Engineer: The target is a bacterial putative zinc ribbon domain-containing protein, possibly just one domain of it: MDTKICQSCAMPMEDVSLMGTNLDGSKNEDYCTYCFQKGEFTSEVTMEEMIEICVPHMVQGGMEESEARKYISNILPTLKAWKDK

The starting binder is an antibody Fv, with heavy (HC) and light (LC) chains each numbered sequentially: VH: EVQLVESGGGLVQPGGSLRLSCVASGLTFDYWAMSWVRQAPGKGLEWVSAISSRGRYIYYSDSVKGRFTISRDSSMNTLYLQMDSLRVEDTAVYFCARFVLRPGGSKNGILGNIDYWGQGTLVTVSS VL: QSVVTQPPSVSAAPGQKVTISCSGGSFDDGGSFVSWYQQLPGTAPKLLIYDNSRRASGIPDRFSGSKSGTSATLDITGLQTGDEADYYCGTDDGSRAAYVFGGGTKLTVL

Folding the sequences together gives this model.
Amino acid sequence: MDTKICQSCAMPMEDVSLMGTNLDGSKNEDYCTYCFQKGEFTSEVTMEEMIEICVPHMVQGGMEESEARKYISNILPTLKAWKDK
Amino acid sequence: EVQLVESGGGLVQPGGSLRLSCVASGLTFDYWAMSWVRQAPGKGLEWVSAISSRGRYIYYSDSVKGRFTISRDSSMNTLYLQMDSLRVEDTAVYFCARFVLRPGGSKNGILGNIDYWGQGTLVTVSS
Amino acid sequence: QSVVTQPPSVSAAPGQKVTISCSGGSFDDGGSFVSWYQQLPGTAPKLLIYDNSRRASGIPDRFSGSKSGTSATLDITGLQTGDEADYYCGTDDGSRAAYVFGGGTKLTVL
Repeated sequence: MDTKICQSCAMPMEDVSLMGTNLDGSKNEDYCTYCFQKGEFTSEVTMEEMIEICVPHMVQGGMEESEARKYISNILPTLKAWKDK
Repeated sequence: EVQLVESGGGLVQPGGSLRLSCVASGLTFDYWAMSWVRQAPGKGLEWVSAISSRGRYIYYSDSVKGRFTISRDSSMNTLYLQMDSLRVEDTAVYFCARFVLRPGGSKNGILGNIDYWGQGTLVTVSS
Repeated sequence: QSVVTQPPSVSAAPGQKVTISCSGGSFDDGGSFVSWYQQLPGTAPKLLIYDNSRRASGIPDRFSGSKSGTSATLDITGLQTGDEADYYCGTDDGSRAAYVFGGGTKLTVL
């Protein structure tokens, strides 16, 4: 029972429907459907830009802004999309 | 306590220009994407434009593309809409809006929603 | 731009339930999110529902949203006279890098 998180935006992927797709249409277990479709990332943003997208979304979901920024800033650099940057 | 206050609306002739401003308070302006939405008298909502938190990504509806320019100024916490080559069909109340983007970005359209709206400023284009 | 369709009006008595639909060619199974906005007469719109089914802060649970395929719905239960307003759905416009609202639905509480 492994709850995976998207290796780009850190979103939990608790359901197969949230997983992205490879070029052949099969599910990708590393990235969510909003970040990765048909074997490609859906946008070309920097890690800093991804933080700027994620923080407002987390705040809308109820997280305090400074807490959201601290969390996402600490976790994104450890993820596959960002760790070699 | 988020407040979005628009100004700069008024009466203008077709072919004219007008610049709208929206001063934002109660938020960390640089963290939020912003948008303009308009509503012609007696009509529904029409999305006009959006700009990302740092201004790198800018989007326009087809109806205004090439005529309107969205911009933002971090030092003034202000969103702008420069409207050129105005037409009668641009007559509307223009709302400043805070846009909450979701990951998935520019290639899949503007994923997200509008969680705060200003009260609007009226632009009338008439000869 | 894609056309997003809503019924032009719906009505029901206080205490009843209404369902407002939102449909169009811009929806897809994995790439679109639908939001719902309430506009009381003479006021700016207010966010009710985002991410298909999540209520915005302060919105009572008698407002609920769902999305299936190319169709989304807003359900309002326990209707009150203060719910009389225009309701709009909003969604991304596929791969056109744009946002779009439905045409709006006038709710009358009789």

How does it sit?

Analyst: All structures and binding effects here are computed predictions, not experimental measurements. I prefix binder residues with HC or LC; bare residues are the target's. The long third heavy-chain loop lies across I53, P56, H57 and Q60 on a helical face, with HC P103 against C9, M50 and I53. The second heavy-chain loop meets acidic E49 and E52, while the light chain touches Y34 and Q60. This design is our initial baseline.

Engineer: HC S53 hydrogen-bonds to E52, and HC R102 rests against H57. What do HC S53D and HC R102D do?

Analyst: They are predicted to weaken binding greatly. No reliable pose emerges, but a plausible reason is that both add negative charge near an already acidic surface.

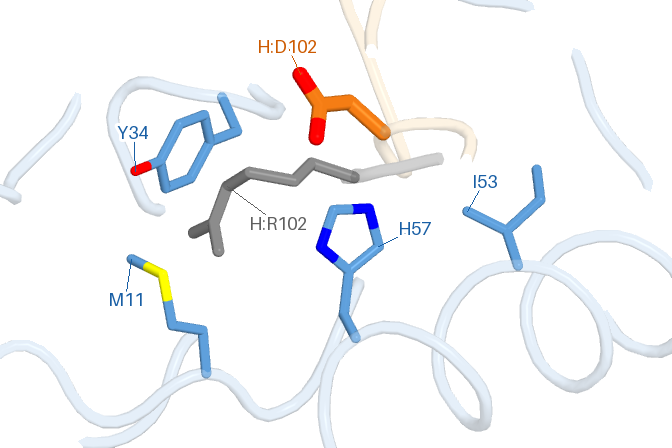
HC R102D near target M11, Y34, I53 and H57, with the old side chain gray, the new one orange and target residues blue. In every panel, a dashed line is a polar contact in that particular model; the text goes by what most predictions agree on, which may be fewer bonds.

Engineer: HC Y57 lies on V45 and E49 and hydrogen-bonds to the E44 backbone, while HC N113 bonds to Q60. What about HC Y57R with HC N113P?

Analyst: Expect a large reduction in affinity. The placement is uncertain, though arginine lacks the broad aromatic face, and proline cannot replace asparagine's side-chain hydrogen bond.

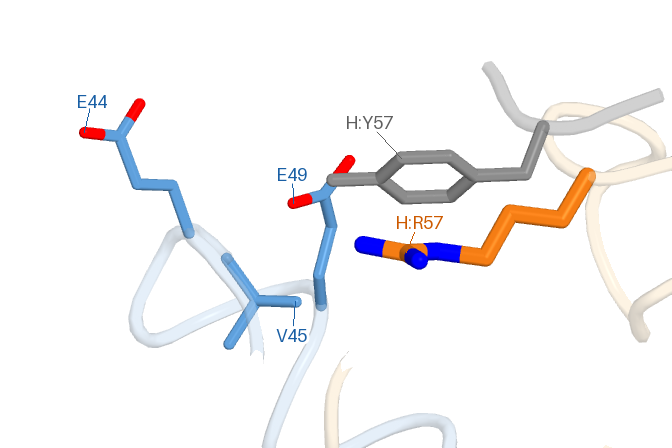
HC Y57R with target E44, V45 and E49.

Engineer: The next candidate combines HC V100G, at a valine touching P56 and Q60, with HC R102F, beside H57.

Analyst: Predicted binding is much weaker, with no dependable pose. Glycine removes a packing side chain and may loosen the loop, while phenylalanine gives up arginine's polar groups.

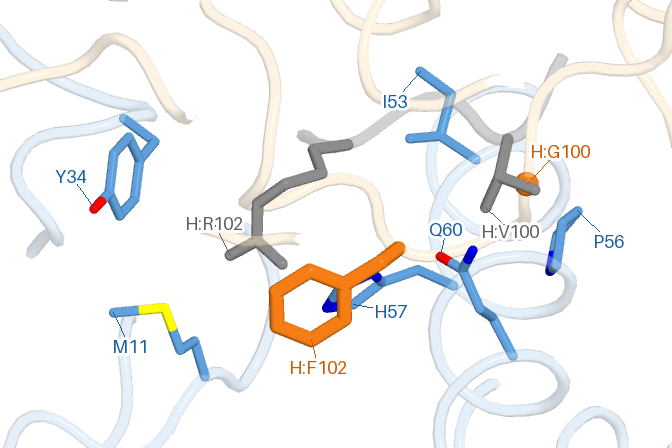
HC R102F and HC V100G, overlaid on the earlier pose, with target Y34, P56, H57 and Q60.

Engineer: And HC S53R, at the E52 contact, with LC Y50F? That framework tyrosine leans on Q60 and hydrogen-bonds to its backbone.

Analyst: This pair is expected to reduce affinity sharply. The geometry is unresolved, but phenylalanine lacks the bonding hydroxyl, and arginine may be too bulky for serine's place despite its complementary charge.

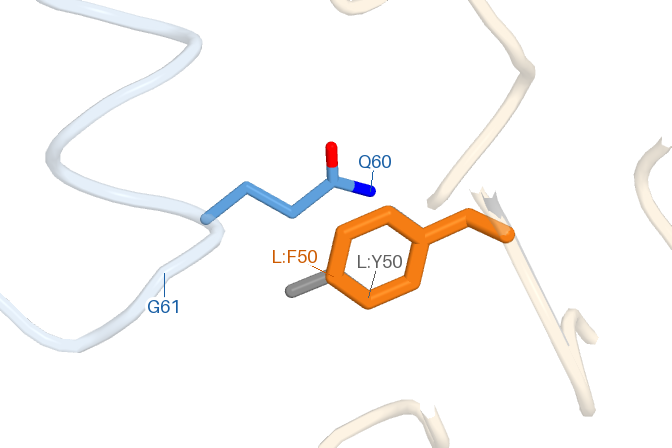
LC Y50F, overlaid on the earlier pose, with target Q60 and G61.

Engineer: HC L101 sits against I53, and HC N108 has no lasting contact. Suppose we take HC L101I and HC N108I.

Analyst: The candidate is predicted to weaken binding, and it cannot be placed confidently. Isoleucine branches close to the backbone, so either substitution might disturb the loop's shape.

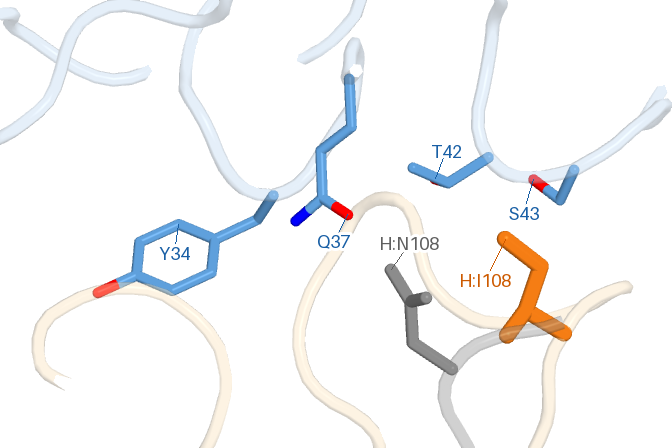
HC N108I, overlaid on the earlier pose, with target Y34, Q37, T42 and S43.

Engineer: What if those I53 and Q60 contacts change through HC L101N and LC Y50R?

Analyst: Affinity is expected to fall steeply. Without a trustworthy pose, I can only infer that polar asparagine suits I53 poorly, or that arginine cannot reproduce tyrosine's fit on Q60.

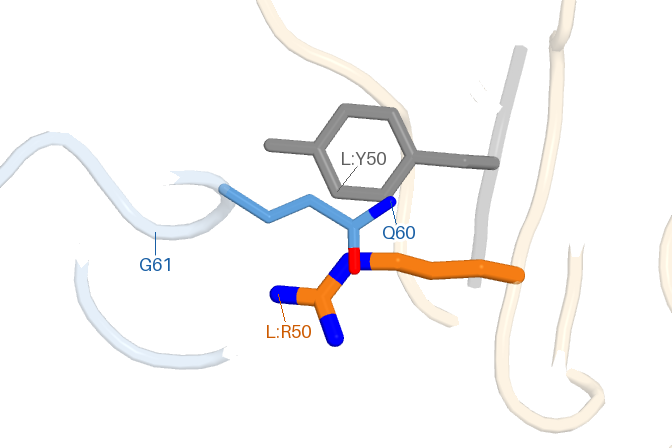
LC Y50R with target Q60 and G61.

Engineer: HC T28 grazes E65, and HC K107 lies against T42. How do HC T28R and HC K107S fare?

Analyst: Weaker binding is predicted, again without a settled pose. Serine may be too short to reach T42, and any attraction between arginine and E65 apparently fails to compensate.

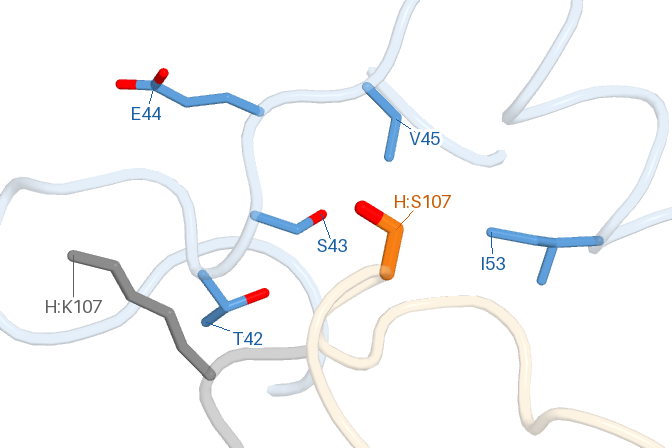
HC K107S, overlaid on the earlier pose, with target T42, S43, E44, V45 and I53.

Engineer: Consider HC Y57I, at the tyrosine covering V45 and E49, with LC D51S, at an aspartate just brushing H57.

Analyst: Together they are expected to reduce affinity substantially. No convincing arrangement appears. Isoleucine is hydrophobic but may cover too little surface, although the light-chain substitution could also contribute.

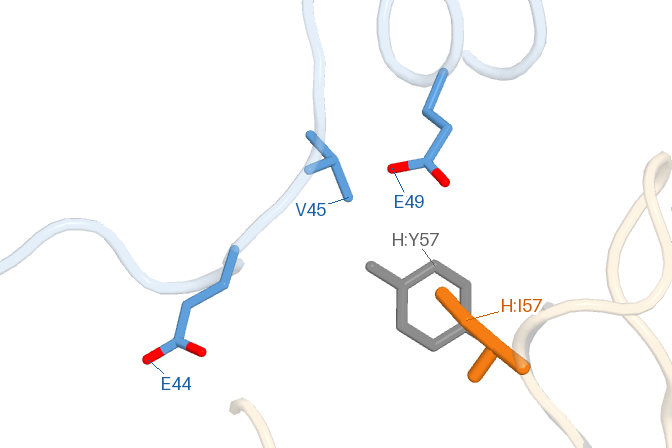
HC Y57I with target E44, V45 and E49.

Engineer: Another candidate changes that same tyrosine through HC Y57W and adds HC G105S, where glycine only skims S43.

Analyst: This one is predicted to strengthen binding, and both substitutions enter the baseline. Tryptophan gives up the E44 backbone bond but keeps V45 and E49 and reaches I53. The serine lightly touches S43, V45 and I53. Broader aromatic coverage would explain all three substitutions at HC position 57, though none is isolated from its partner.

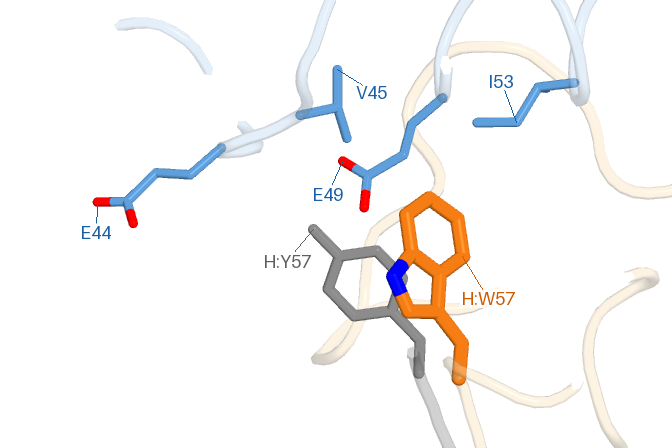
HC Y57W with target E44, V45, E49 and I53.

Engineer: HC R56 forms a salt bridge with E49, and LC F33 packs against Y34. What happens with HC R56F and LC F33I?

Analyst: They are expected to enhance affinity, so both are carried forward. The phenylalanine makes no persistent contact, while isoleucine stays on Y34. HC R102 and HC L111 now also meet Y34, and the LC G30 backbone hydrogen-bonds to T33. Perhaps the smaller light-chain residue lets its neighbours close around Y34, outweighing the lost salt bridge, but the two effects cannot be separated.

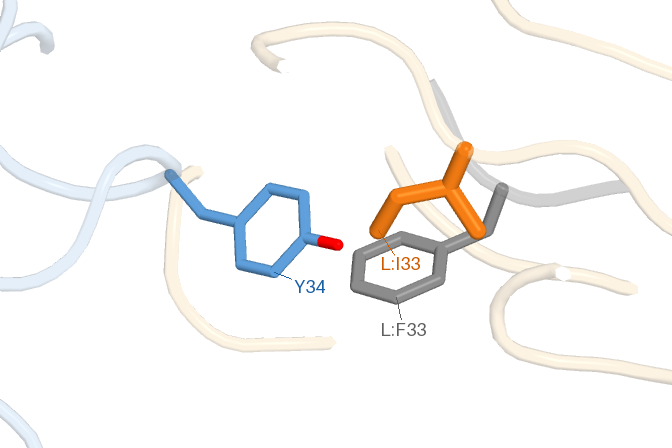
LC F33I with target Y34.

Engineer: On this baseline, HC P103 nestles against C9, M50, I53 and H57. What about HC P103Y, plus LC G30S at the T33 bond?

Analyst: A large loss of affinity is predicted. The binder shifts, leaving tyrosine only skimming T42 and S43, and HC W57 loses V45, E49 and I53. The serine's backbone bonds to Q37 instead, and LC D51 picks up Y34. Proline's compact ring probably fits a space that tyrosine cannot.

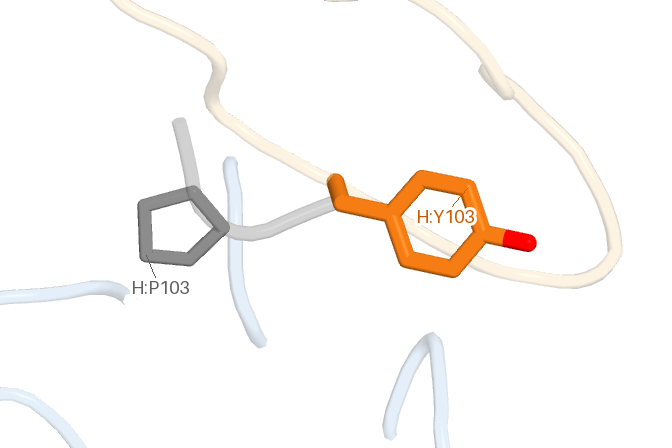
HC P103Y, with the old binder overlaid on the new pose and no target residue close enough to draw.

Engineer: HC Y31 rests on E65, and HC G104 lightly touches Y34, T42 and S43. How about HC Y31K with HC G104E?

Analyst: That is expected to reduce affinity. Lysine forms a salt bridge with E52 but sits near like-charged R69, and glutamate only grazes I53. The pose moves, with HC K107 pairing with E40 and HC W57 leaving its patch. The new salt bridges seem a poor exchange for that packing.

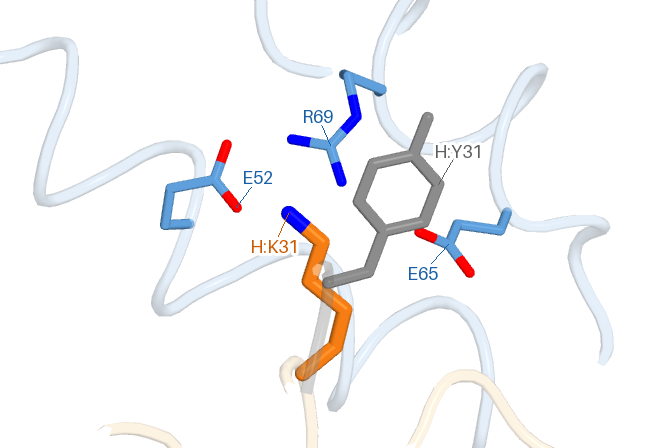
HC Y31K with target E52, E65 and R69.

Engineer: Around Y34, HC L111 packs directly and LC S32 makes glancing contact. What follows from HC L111Y and LC S32T?

Analyst: Binding is predicted to weaken. Tyrosine still meets Y34, but threonine has no stable contact. Despite some new packing elsewhere, the baseline's hydrogen bonds from LC N52 to Y34 and from LC R96 to its backbone disappear, and HC P103 loses H57. Extra bulk may crowd this corner.

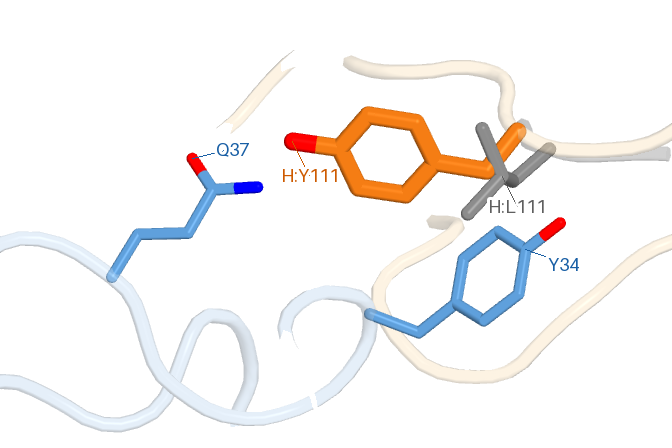
HC L111Y with target Y34 and Q37.

Engineer: What about pairing LC G30S, at the backbone bond to T33, with LC D51S, at the faint H57 contact?

Analyst: Lower affinity is expected. LC S30 merely brushes T33, Y34 and Q37, while LC S51 still grazes H57. HC V100 gains P56, but hydrogen bonds from HC R102 to H57 and LC N52 to Y34 are lost. Both candidates with LC G30S lose the T33 bond, suggesting that glycine permits the backbone shape it needs.

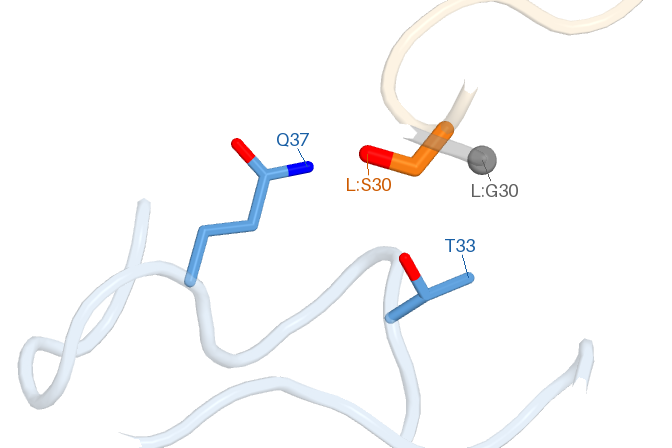
LC G30S with target T33 and Q37.

Engineer: HC S105 sits lightly by S43, V45 and I53, and LC D29 has no regular partner. What do HC S105K and LC D29Y give?

Analyst: They are predicted to weaken binding severely. Lysine only skims Y34 and T42, and tyrosine finds no steady partner. HC F56 gains E49 and LC D51 bonds to H57, but HC P103 loses H57 and LC R96 loses its bonds to Y34 and T42. A long side chain may fit poorly in this turn of the heavy-chain loop.

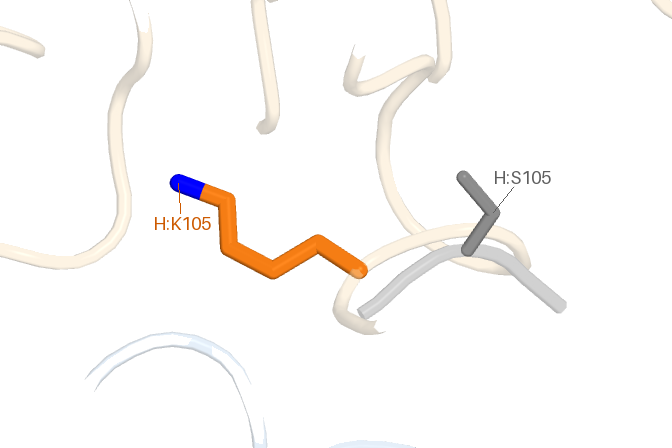
HC S105K, with the old binder overlaid on the new pose and no target residue near enough to show.

Engineer: At Q60, HC D115 makes slight contact, while LC Y50 packs and bonds to the backbone. And with HC D115N and LC Y50N?

Analyst: Expected affinity drops a long way. HC N115 gains a hydrogen bond to Q60, but LC N50 hardly reaches it, and LC N52 loses its Y34 bond. Every candidate replacing LC Y50 fares much worse, suggesting that both ring and hydroxyl matter, although each carries a second substitution.

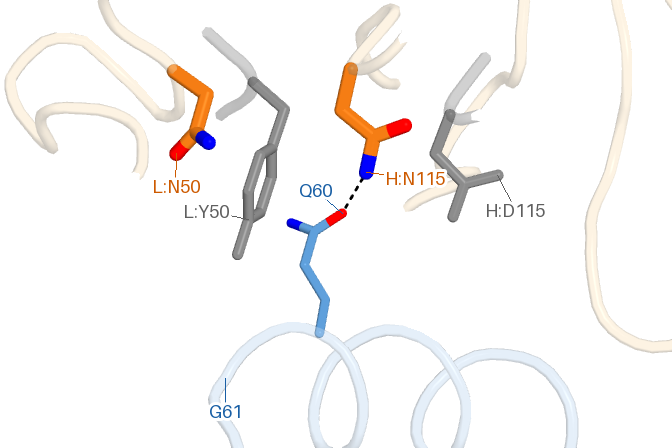
LC Y50N and HC D115N with target Q60 and G61.

Engineer: Take HC Y31F, at the tyrosine on E65, with HC S105N, at the serine near S43, V45 and I53.

Analyst: The prediction is for weaker binding. Phenylalanine spreads over V55, P56, V59 and E65, and the asparagine's backbone bonds to T42. Yet LC R96 again loses its Y34 and T42 bonds. Both candidates enlarging HC S105 share that loss, so the position may need to stay small.

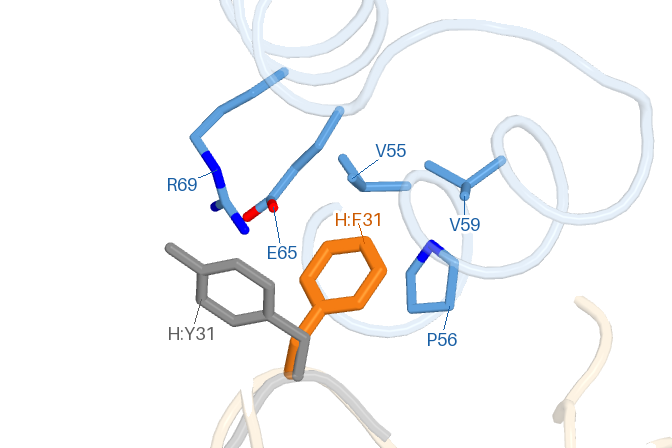
HC Y31F with target V55, P56, V59, E65 and R69.

Engineer: LC D51 grazes H57, and LC N52 hydrogen-bonds to Y34. What about LC D51N and LC N52W?

Analyst: Predicted affinity is essentially unchanged, and the baseline stays. The new asparagine still grazes H57, and tryptophan only brushes Y34. The contacts don't explain why losing the hydrogen bond costs nothing apparent, but that bond may be dispensable.

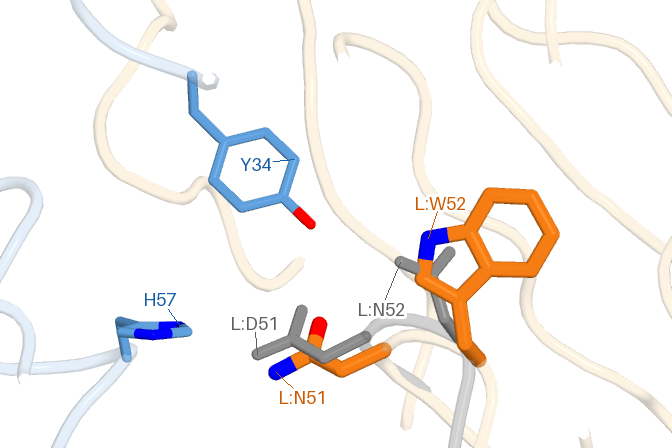
LC N52W and LC D51N with target Y34 and H57.

Engineer: Which design comes out best overall?

Analyst: The one carrying HC R56F, HC Y57W, HC G105S and LC F33I. It is predicted to bind far more strongly than the start, with moderate confidence in the modelled interface: VH: EVQLVESGGGLVQPGGSLRLSCVASGLTFDYWAMSWVRQAPGKGLEWVSAISSRGFWIYYSDSVKGRFTISRDSSMNTLYLQMDSLRVEDTAVYFCARFVLRPGSSKNGILGNIDYWGQGTLVTVSS VL: QSVVTQPPSVSAAPGQKVTISCSGGSFDDGGSIVSWYQQLPGTAPKLLIYDNSRRASGIPDRFSGSKSGTSATLDITGLQTGDEADYYCGTDDGSRAAYVFGGGTKLTVL

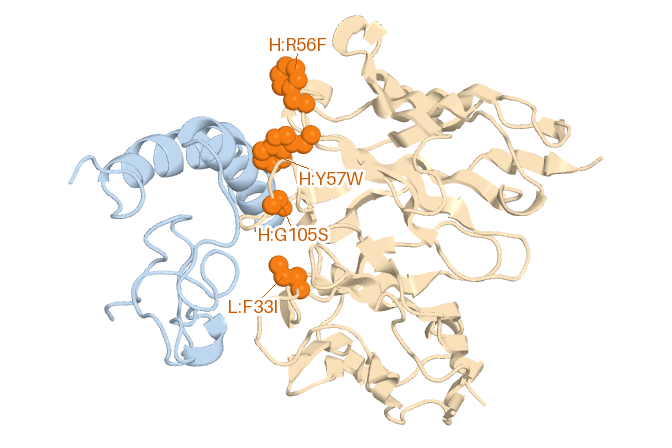
The final complex, with the target pale blue, the binder pale orange and side chains that differ from the start as orange spheres.

Engineer: So what does this target want from a binder?

Analyst: The predictions favor close-fitting packing supported by well-placed hydrogen bonds, though paired substitutions leave individual roles inferred. On the heavy chain, they favor a broad aromatic, HC W57, over V45, E49 and I53, and compact HC P103 against C9, M50, I53 and H57. HC Y31 and HC W32 add aromatic contacts with E65, P56 and V59.

Y34 appears best surrounded by aliphatic LC I33 and HC L111, together with HC R102, which also bonds to H57. Nearby, LC R96 bonds to the Y34 backbone and T42, and the LC G30 backbone to T33. Q60 suits LC Y50's ring and hydroxyl, alongside HC V100 and HC N113.

The predictions disfavor enlarging HC positions 103 to 105, replacing LC Y50, adding acidic residues at the heavy-chain contacts, and trading established packing for salt bridges.